# Tuning a minibinder against an EthD domain protein

The target is a bacterial EthD domain-containing protein, or possibly one domain of it.

Target sequence: MIKAYVLYPNKDDVIFDFDYYCNKHVPMIGELLGEAVKGATVDEGIANVVPGETAPYVAISTISFDSIESFQTAFGPNADKIKADVPNFTNTAPTIQLCEQKI

Starting minibinder, 91 residues: NEEELSEAEVREFVRRWREPLREFGRRQVERLAAERGLSEGEVEAQLAEVDRFFEPDNFYEAVAANRAEFKRAQRRSGSRITELALRLVFN

Folding the sequences together gives this model.
Amino acid sequence: MIKAYVLYPNKDDVIFDFDYYCNKHVPMIGELLGEAVKGATVDEGIANVVPGETAPYVAISTISFDSIESFQTAFGPNADKIKADVPNFTNTAPTIQLCEQKI
Amino acid sequence: NEEELSEAEVREFVRRWREPLREFGRRQVERLAAERGLSEGEVEAQLAEVDRFFEPDNFYEAVAANRAEFKRAQRRSGSRITELALRLVFN
């Protein structure tokens, strides 16, 4: 299982609209990518485990795929449309990392 | 009172958050206009309402009237601040 981790950096003036993200943005990804998407999670960043430090990310989400090839085939044609929607819910730029799930 | 923003905290909050929230609020109007086919007059009126709400004195009054809610949102995250502010400007 391949997971695309979408990491939205925290900052002092961060904007993040979870209602839009969960109810509009992520469903749009599901429609665009179709059966390639095997699962999705969305988590709100609440704290850093180090006392006195802020949470590094305001939001972390995952989208699951069977393989890197499945991700590339589904995501590539839709990347610009997905990226263009980001200002509709946040003023921070996400970093996306592909991970292989080990457990 | 740690349950509410102090006077100094209200002023700092307004200084920090006013412009980012105003810009985001205007973006929401533009998004809605595209989705619903709003007229130029409707868009202009809604953008003016957002700009008016976020005028420094007006936004100060909104934050000061909701000190406890903004204190709780600030402790939680920027996403809670966004949610609260959008509710106030578009209600």

The site includes a target loop from D12 to D17 that mixes acidic and hydrophobic side chains, the helical residues F18, Y20 and P87 to F89, and E44 on a strand. The binder faces it mainly with its first and fifth helices.

All structures and binding outcomes here come from computational prediction rather than measurement. Each mutant is made from the best design so far, called the template, and compared with it.

## 1. Position 82

Problem: Binder T82, in the fifth helix, rests against target I15. What does T to V at position 82 do?

Solution: The modelled interaction gets weaker, and the binder cannot be placed reliably. Valine is similar in size, so the missing hydroxyl may be responsible.

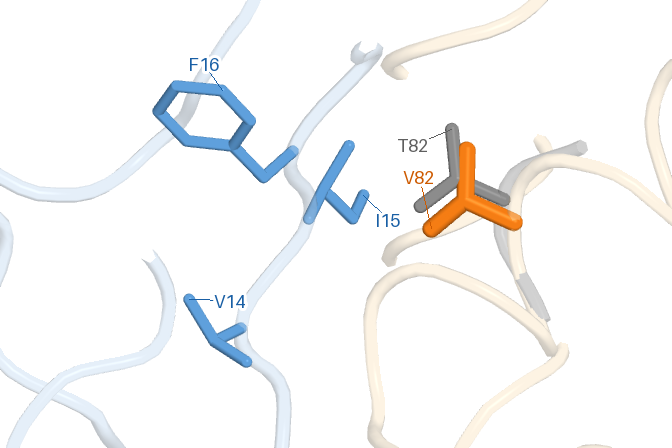
T to V at position 82 near target V14, I15 and F16, with the old side chain gray, the new one orange and target residues blue. Only one of the repeated predictions is pictured each time, with dashes for its possible hydrogen bonds; only those that persist from model to model count as bonds in the text.

## 2. Position 24

Problem: Binder F24, in the first helix, touches target I15, D17, N88 and F89. How does F to L at position 24 fare?

Solution: It scores below the template, with an uncertain pose. Leucine is hydrophobic too, but probably covers this patch less well than a flat ring.

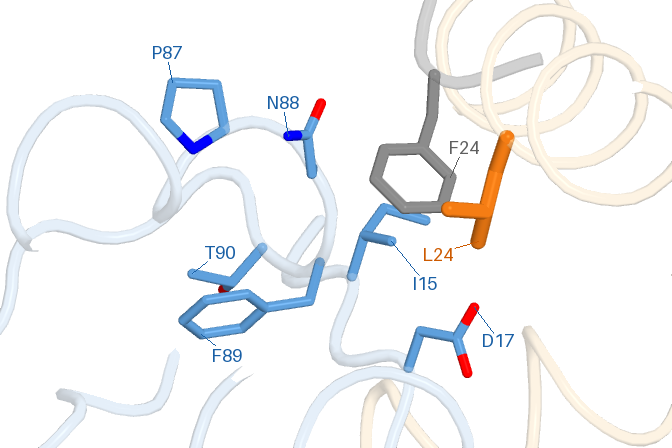
F to L at position 24, with target I15, D17, N88 and F89.

## 3. Position 27

Problem: What follows from R to G at position 27, in the first helix?

Solution: The modelled interaction weakens. Arginine lies against target P87 and hydrogen-bonds to N88, whereas the mutant has no dependable placement. Glycine removes that side chain and may also loosen the helix.

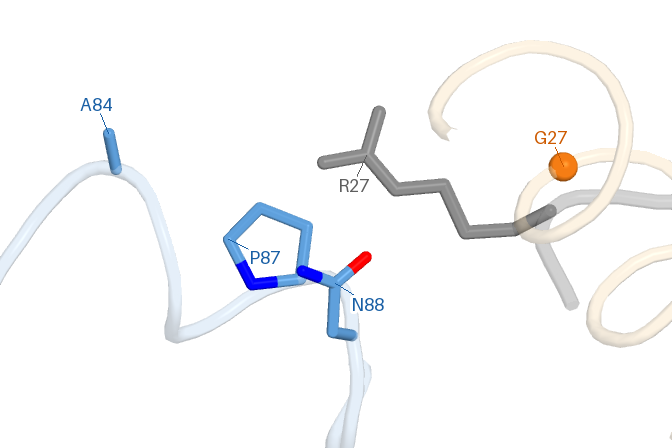
R to G at position 27, with target A84, P87 and N88.

## 4. Position 79

Problem: Does S to I at position 79 suit the fifth helix?

Solution: The mutant scores below the template. Serine touches target F16 and F18 while hydrogen-bonding to E44. Isoleucine is bulkier and lacks the hydroxyl, either of which could explain its unresolved pose.

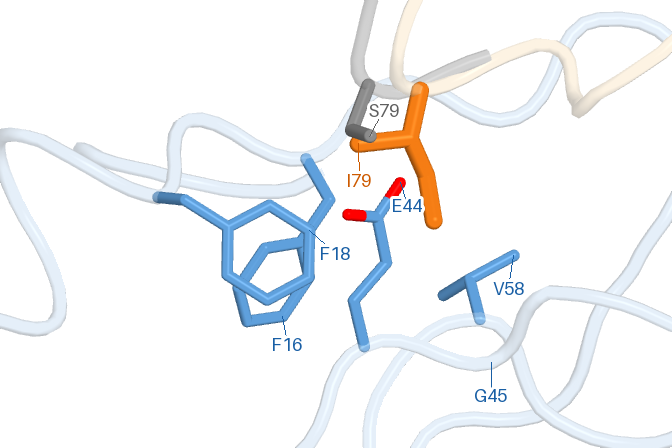
S to I at position 79, with target F16, F18 and E44.

## 5. Position 31

Problem: Binder R31, in the first helix, leans on target Y20 and N88. What about R to M at position 31?

Solution: The modelled interaction gets weaker and the placement becomes doubtful. Methionine is also long and flexible, suggesting that arginine's charged tip or extra reach matters.

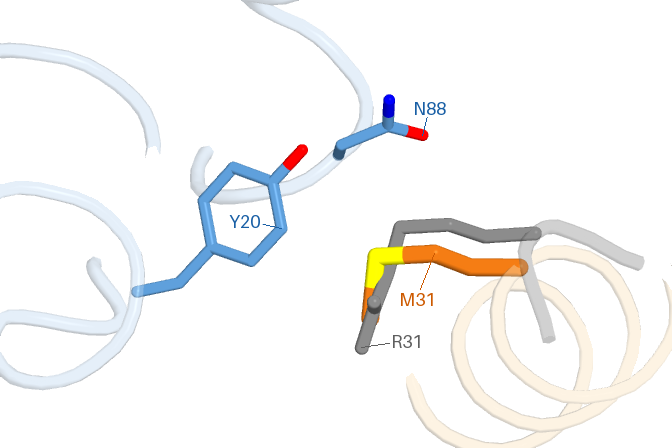
R to M at position 31, with target Y20 and N88.

## 6. Position 78

Problem: How does G to M at position 78, early in the fifth helix, compare?

Solution: It scores below the template. Glycine only grazes target V14, and with methionine no clear pose emerges. Space may be tight, or the backbone may need glycine's flexibility.

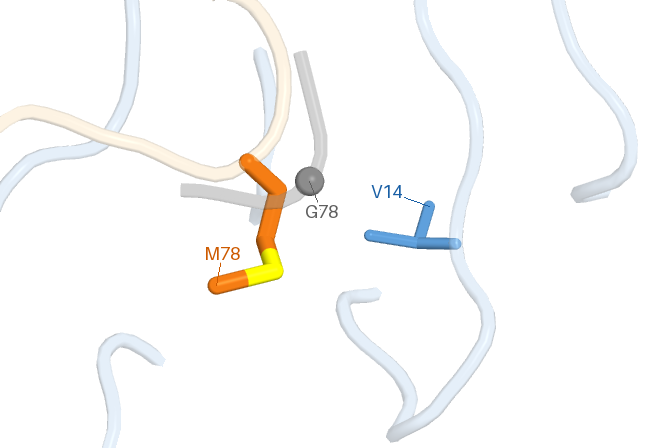
G to M at position 78, with target V14.

## 7. Position 24

Problem: What does a compact branched side chain do, with F to V at position 24?

Solution: The modelled interaction weakens, leaving no trustworthy pose. Valine probably cannot span target I15 and F89 as the ring does, and it favors helices less.

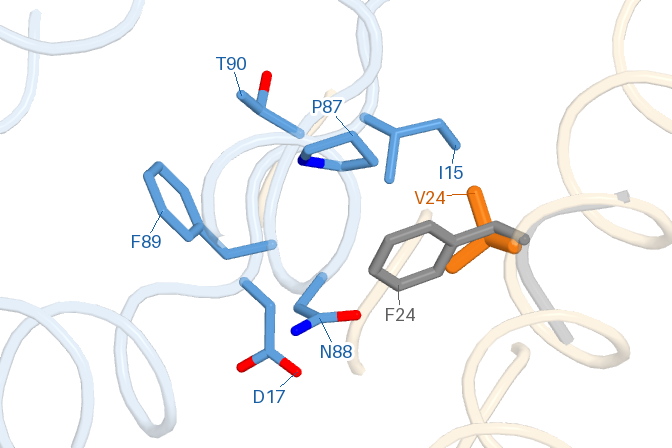
F to V at position 24, laid onto the earlier design's pose, with target I15, D17 and F89.

## 8. Position 86

Problem: What happens when L to K at position 86 adds a charge to the fifth helix?

Solution: The modelled interaction gets much stronger, and this mutant becomes the template. Leucine hardly reaches target D17, but lysine lies against it and forms a salt bridge. Pairing these opposite charges plausibly anchors the helix.

Elsewhere, binder T82 gains contact with target F16 and D17, and binder P20 with target I15, while binder F24 loses target N88.

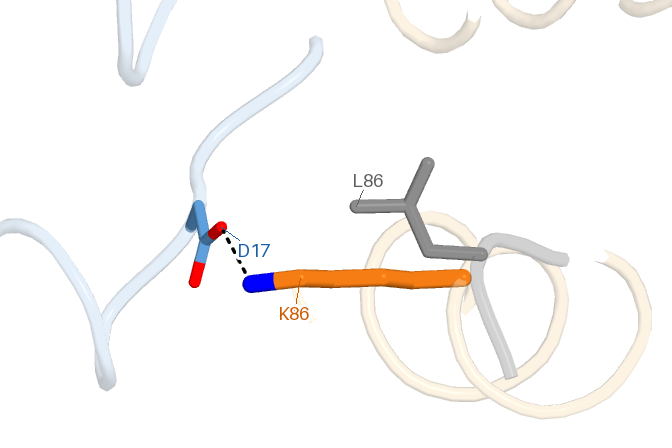
L to K at position 86, with target D17.

## 9. Position 78

Problem: With binder K86 carried forward, how does G to Q at position 78 fare?

Solution: It scores below the template. Glutamine meets target V14 more fully and hydrogen-bonds to the backbone of K11 and D12. However, binder W17 loses target D12, and binder S79 loses target F16. The new bonds may come at the expense of the surrounding fit.

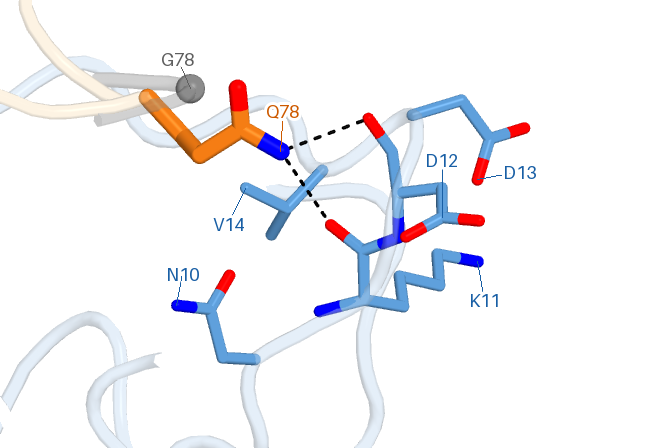
G to Q at position 78, with target K11, D12 and V14.

## 10. Position 24

Problem: What does F to L at position 24 do in this template?

Solution: The modelled interaction gets much weaker. The ring's contacts with target I15, D17 and F89 give way to an uncertain pose. Binder K86 apparently cannot compensate for the missing ring.

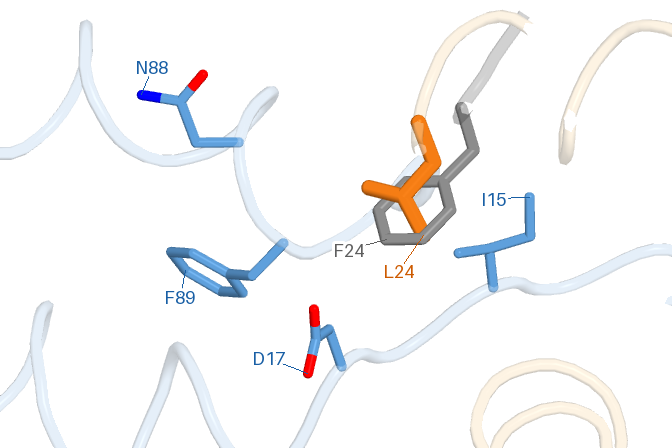
F to L at position 24, with target I15, D17, N88 and F89.

## 11. Position 82

Problem: How does T to V at position 82 behave alongside binder K86?

Solution: The mutant scores far below the template and lacks a reliable placement. Here threonine touches target I15, F16 and D17 and hydrogen-bonds to the F16 backbone. Valine's side chain cannot hydrogen-bond, again pointing to the hydroxyl.

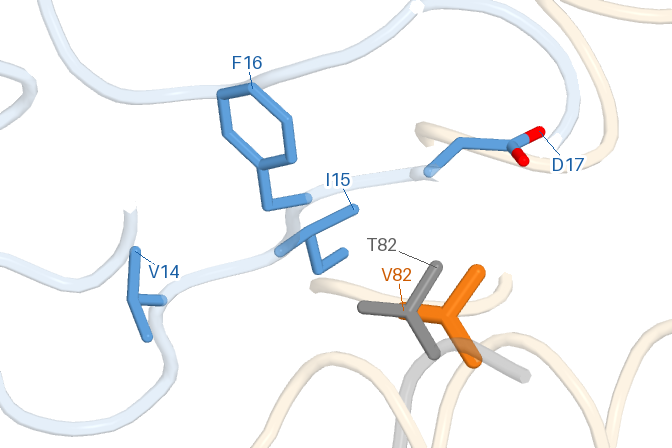
T to V at position 82, with target I15, F16 and D17.

## 12. Position 24

Problem: What comes of a flexible side chain, with F to M at position 24?

Solution: A much weaker modelled interaction results, without a settled pose. Like leucine and valine, methionine suggests that hydrophobicity alone is not enough against target I15, D17 and F89.

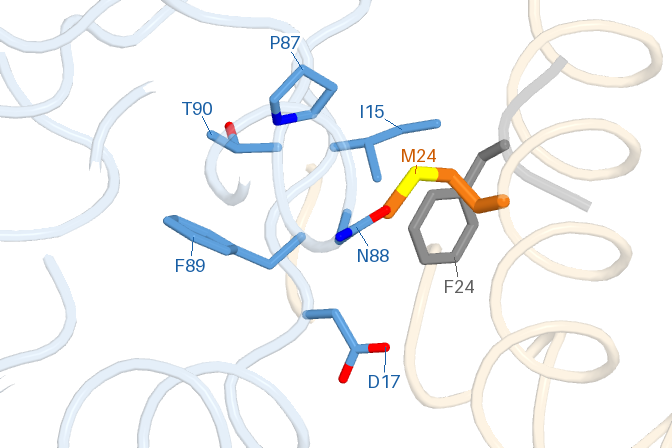
F to M at position 24, with target I15, D17 and F89.

## 13. Position 80

Problem: What is the effect of R to A at position 80, in the fifth helix?

Solution: The mutant scores below the template. Arginine forms a salt bridge with target E44, while alanine keeps no consistent contact. The lost charge pair is the likely cost.

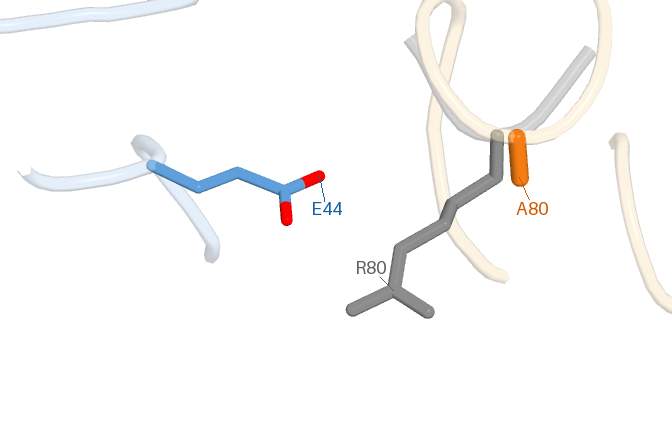
R to A at position 80, with target E44.

## 14. Position 27

Problem: How does an aromatic side chain fare, with R to W at position 27?

Solution: The modelled interaction weakens sharply, and the pose is unclear. Arginine lies along target P87 and N88, hydrogen-bonding to the latter. Taken with glycine's result, this suggests a preference for a long, flexible hydrogen-bond donor.

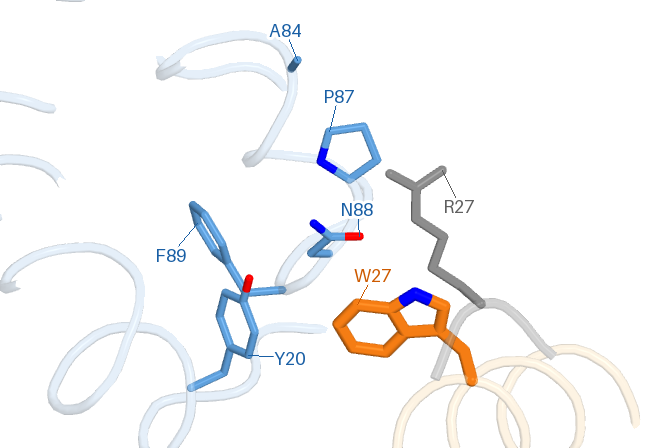
R to W at position 27, with target Y20, P87 and N88.

## 15. Position 82

Problem: T to Y at position 82 puts the hydroxyl on a ring. What follows?

Solution: It scores far below the template, with no convincing placement. Tyrosine probably holds its hydroxyl too far out to bond to the target F16 backbone, and may crowd I15 and D17.

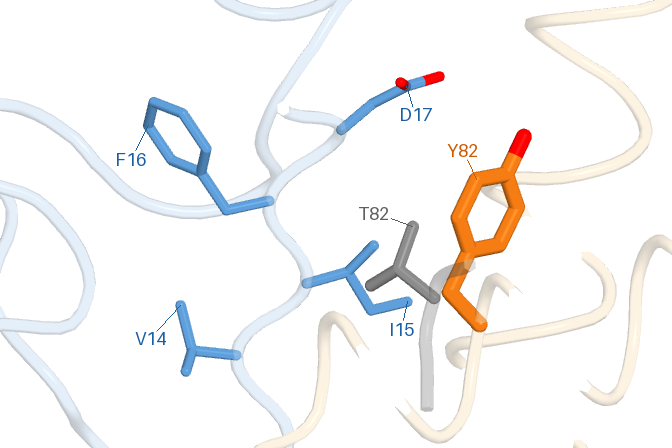
T to Y at position 82, with target I15, F16 and D17.

## 16. Position 78

Problem: What does G to W at position 78 do?

Solution: The modelled interaction gets much weaker. Glycine's light touch on target V14 gives way to an unreliable pose, consistent with limited room or a need for backbone flexibility.

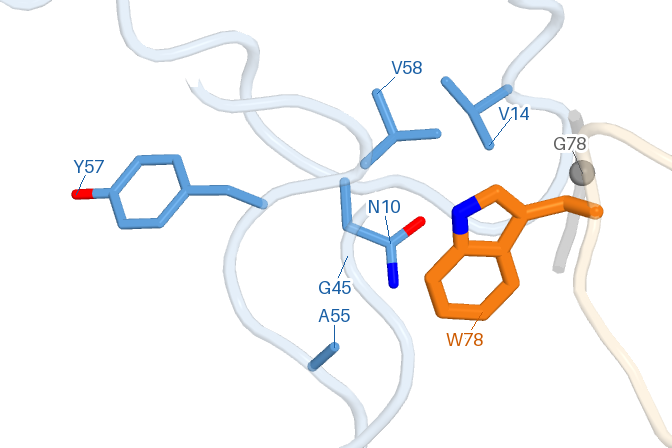
G to W at position 78, with target V14, Y57 and V58.

## 17. Position 17

Problem: Binder W17, in the first helix, covers target D12, D13, V14 and I15. How does W to H at position 17 compare?

Solution: The mutant scores above the template and replaces it. Histidine only brushes target D12 and D13, so the contacts do not explain the gain. A smaller, more polar ring may suit this acidic stretch.

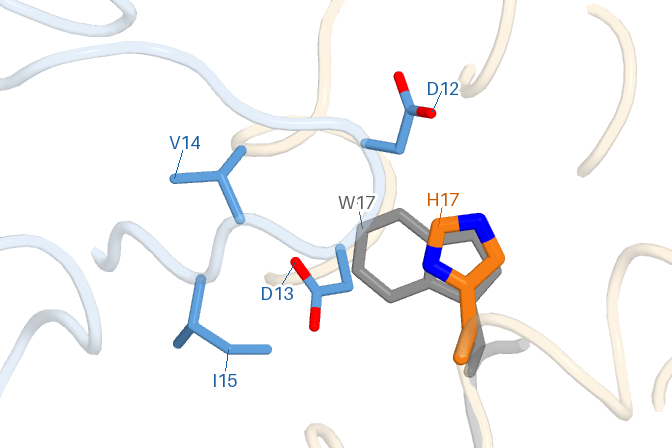
W to H at position 17, with target D12, D13, V14 and I15.

## 18. Position 78

Problem: With binder H17 and K86 in place, what does G to Q at position 78 do?

Solution: It scores far below the template. Glutamine presses on target V14, now without the backbone hydrogen bonds, and binder S79 again loses target F16. The added side chain may displace its neighbor.

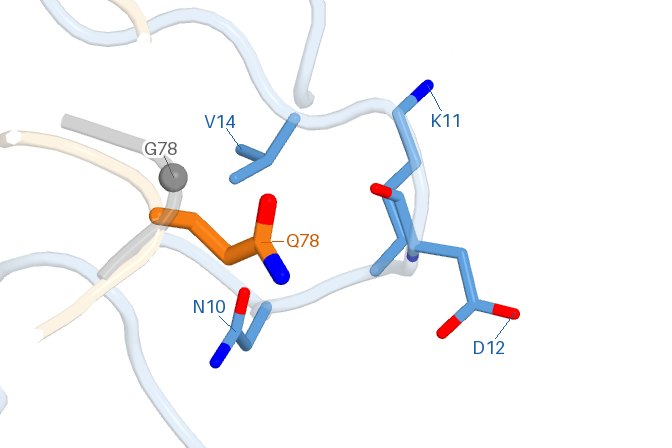
G to Q at position 78, with target K11, D12 and V14.

## What this target wants

The best design combines L to K at position 86 with W to H at position 17. Its modelled interaction is much stronger than the starting design's, and its interface is predicted with confidence.

Final sequence: NEEELSEAEVREFVRRHREPLREFGRRQVERLAAERGLSEGEVEAQLAEVDRFFEPDNFYEAVAANRAEFKRAQRRSGSRITELAKRLVFN

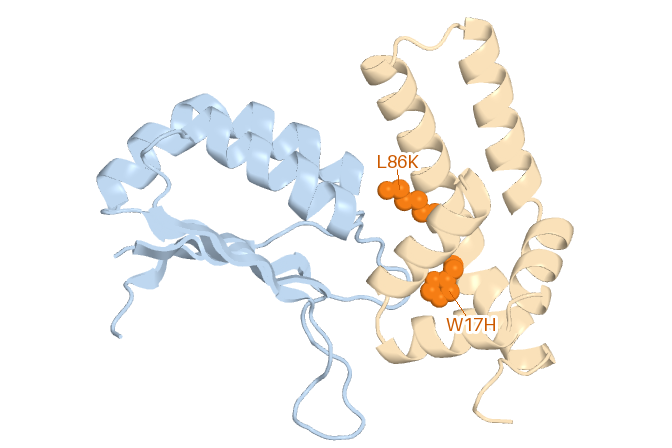
The final complex, with the target pale blue, the binder pale orange and the side chains changed from the start as orange spheres.

On the binder's fifth helix, the predictions favor positive charges facing the target's acids: lysine at 86 for D17 and arginine at 80 for E44. They also favor small hydroxyl side chains, with serine at 79 bonding to target E44 and threonine at 82 to the target F16 backbone.

On the first helix, they favor phenylalanine at 24 against target I15, D17 and F89, arginines at 27 and 31 around target N88, and histidine over tryptophan at 17.

They argue against adding a sizeable side chain at binder position 78, trading the ring at 24 for a nonaromatic side chain, or making 79 and 82 bulkier or purely hydrophobic.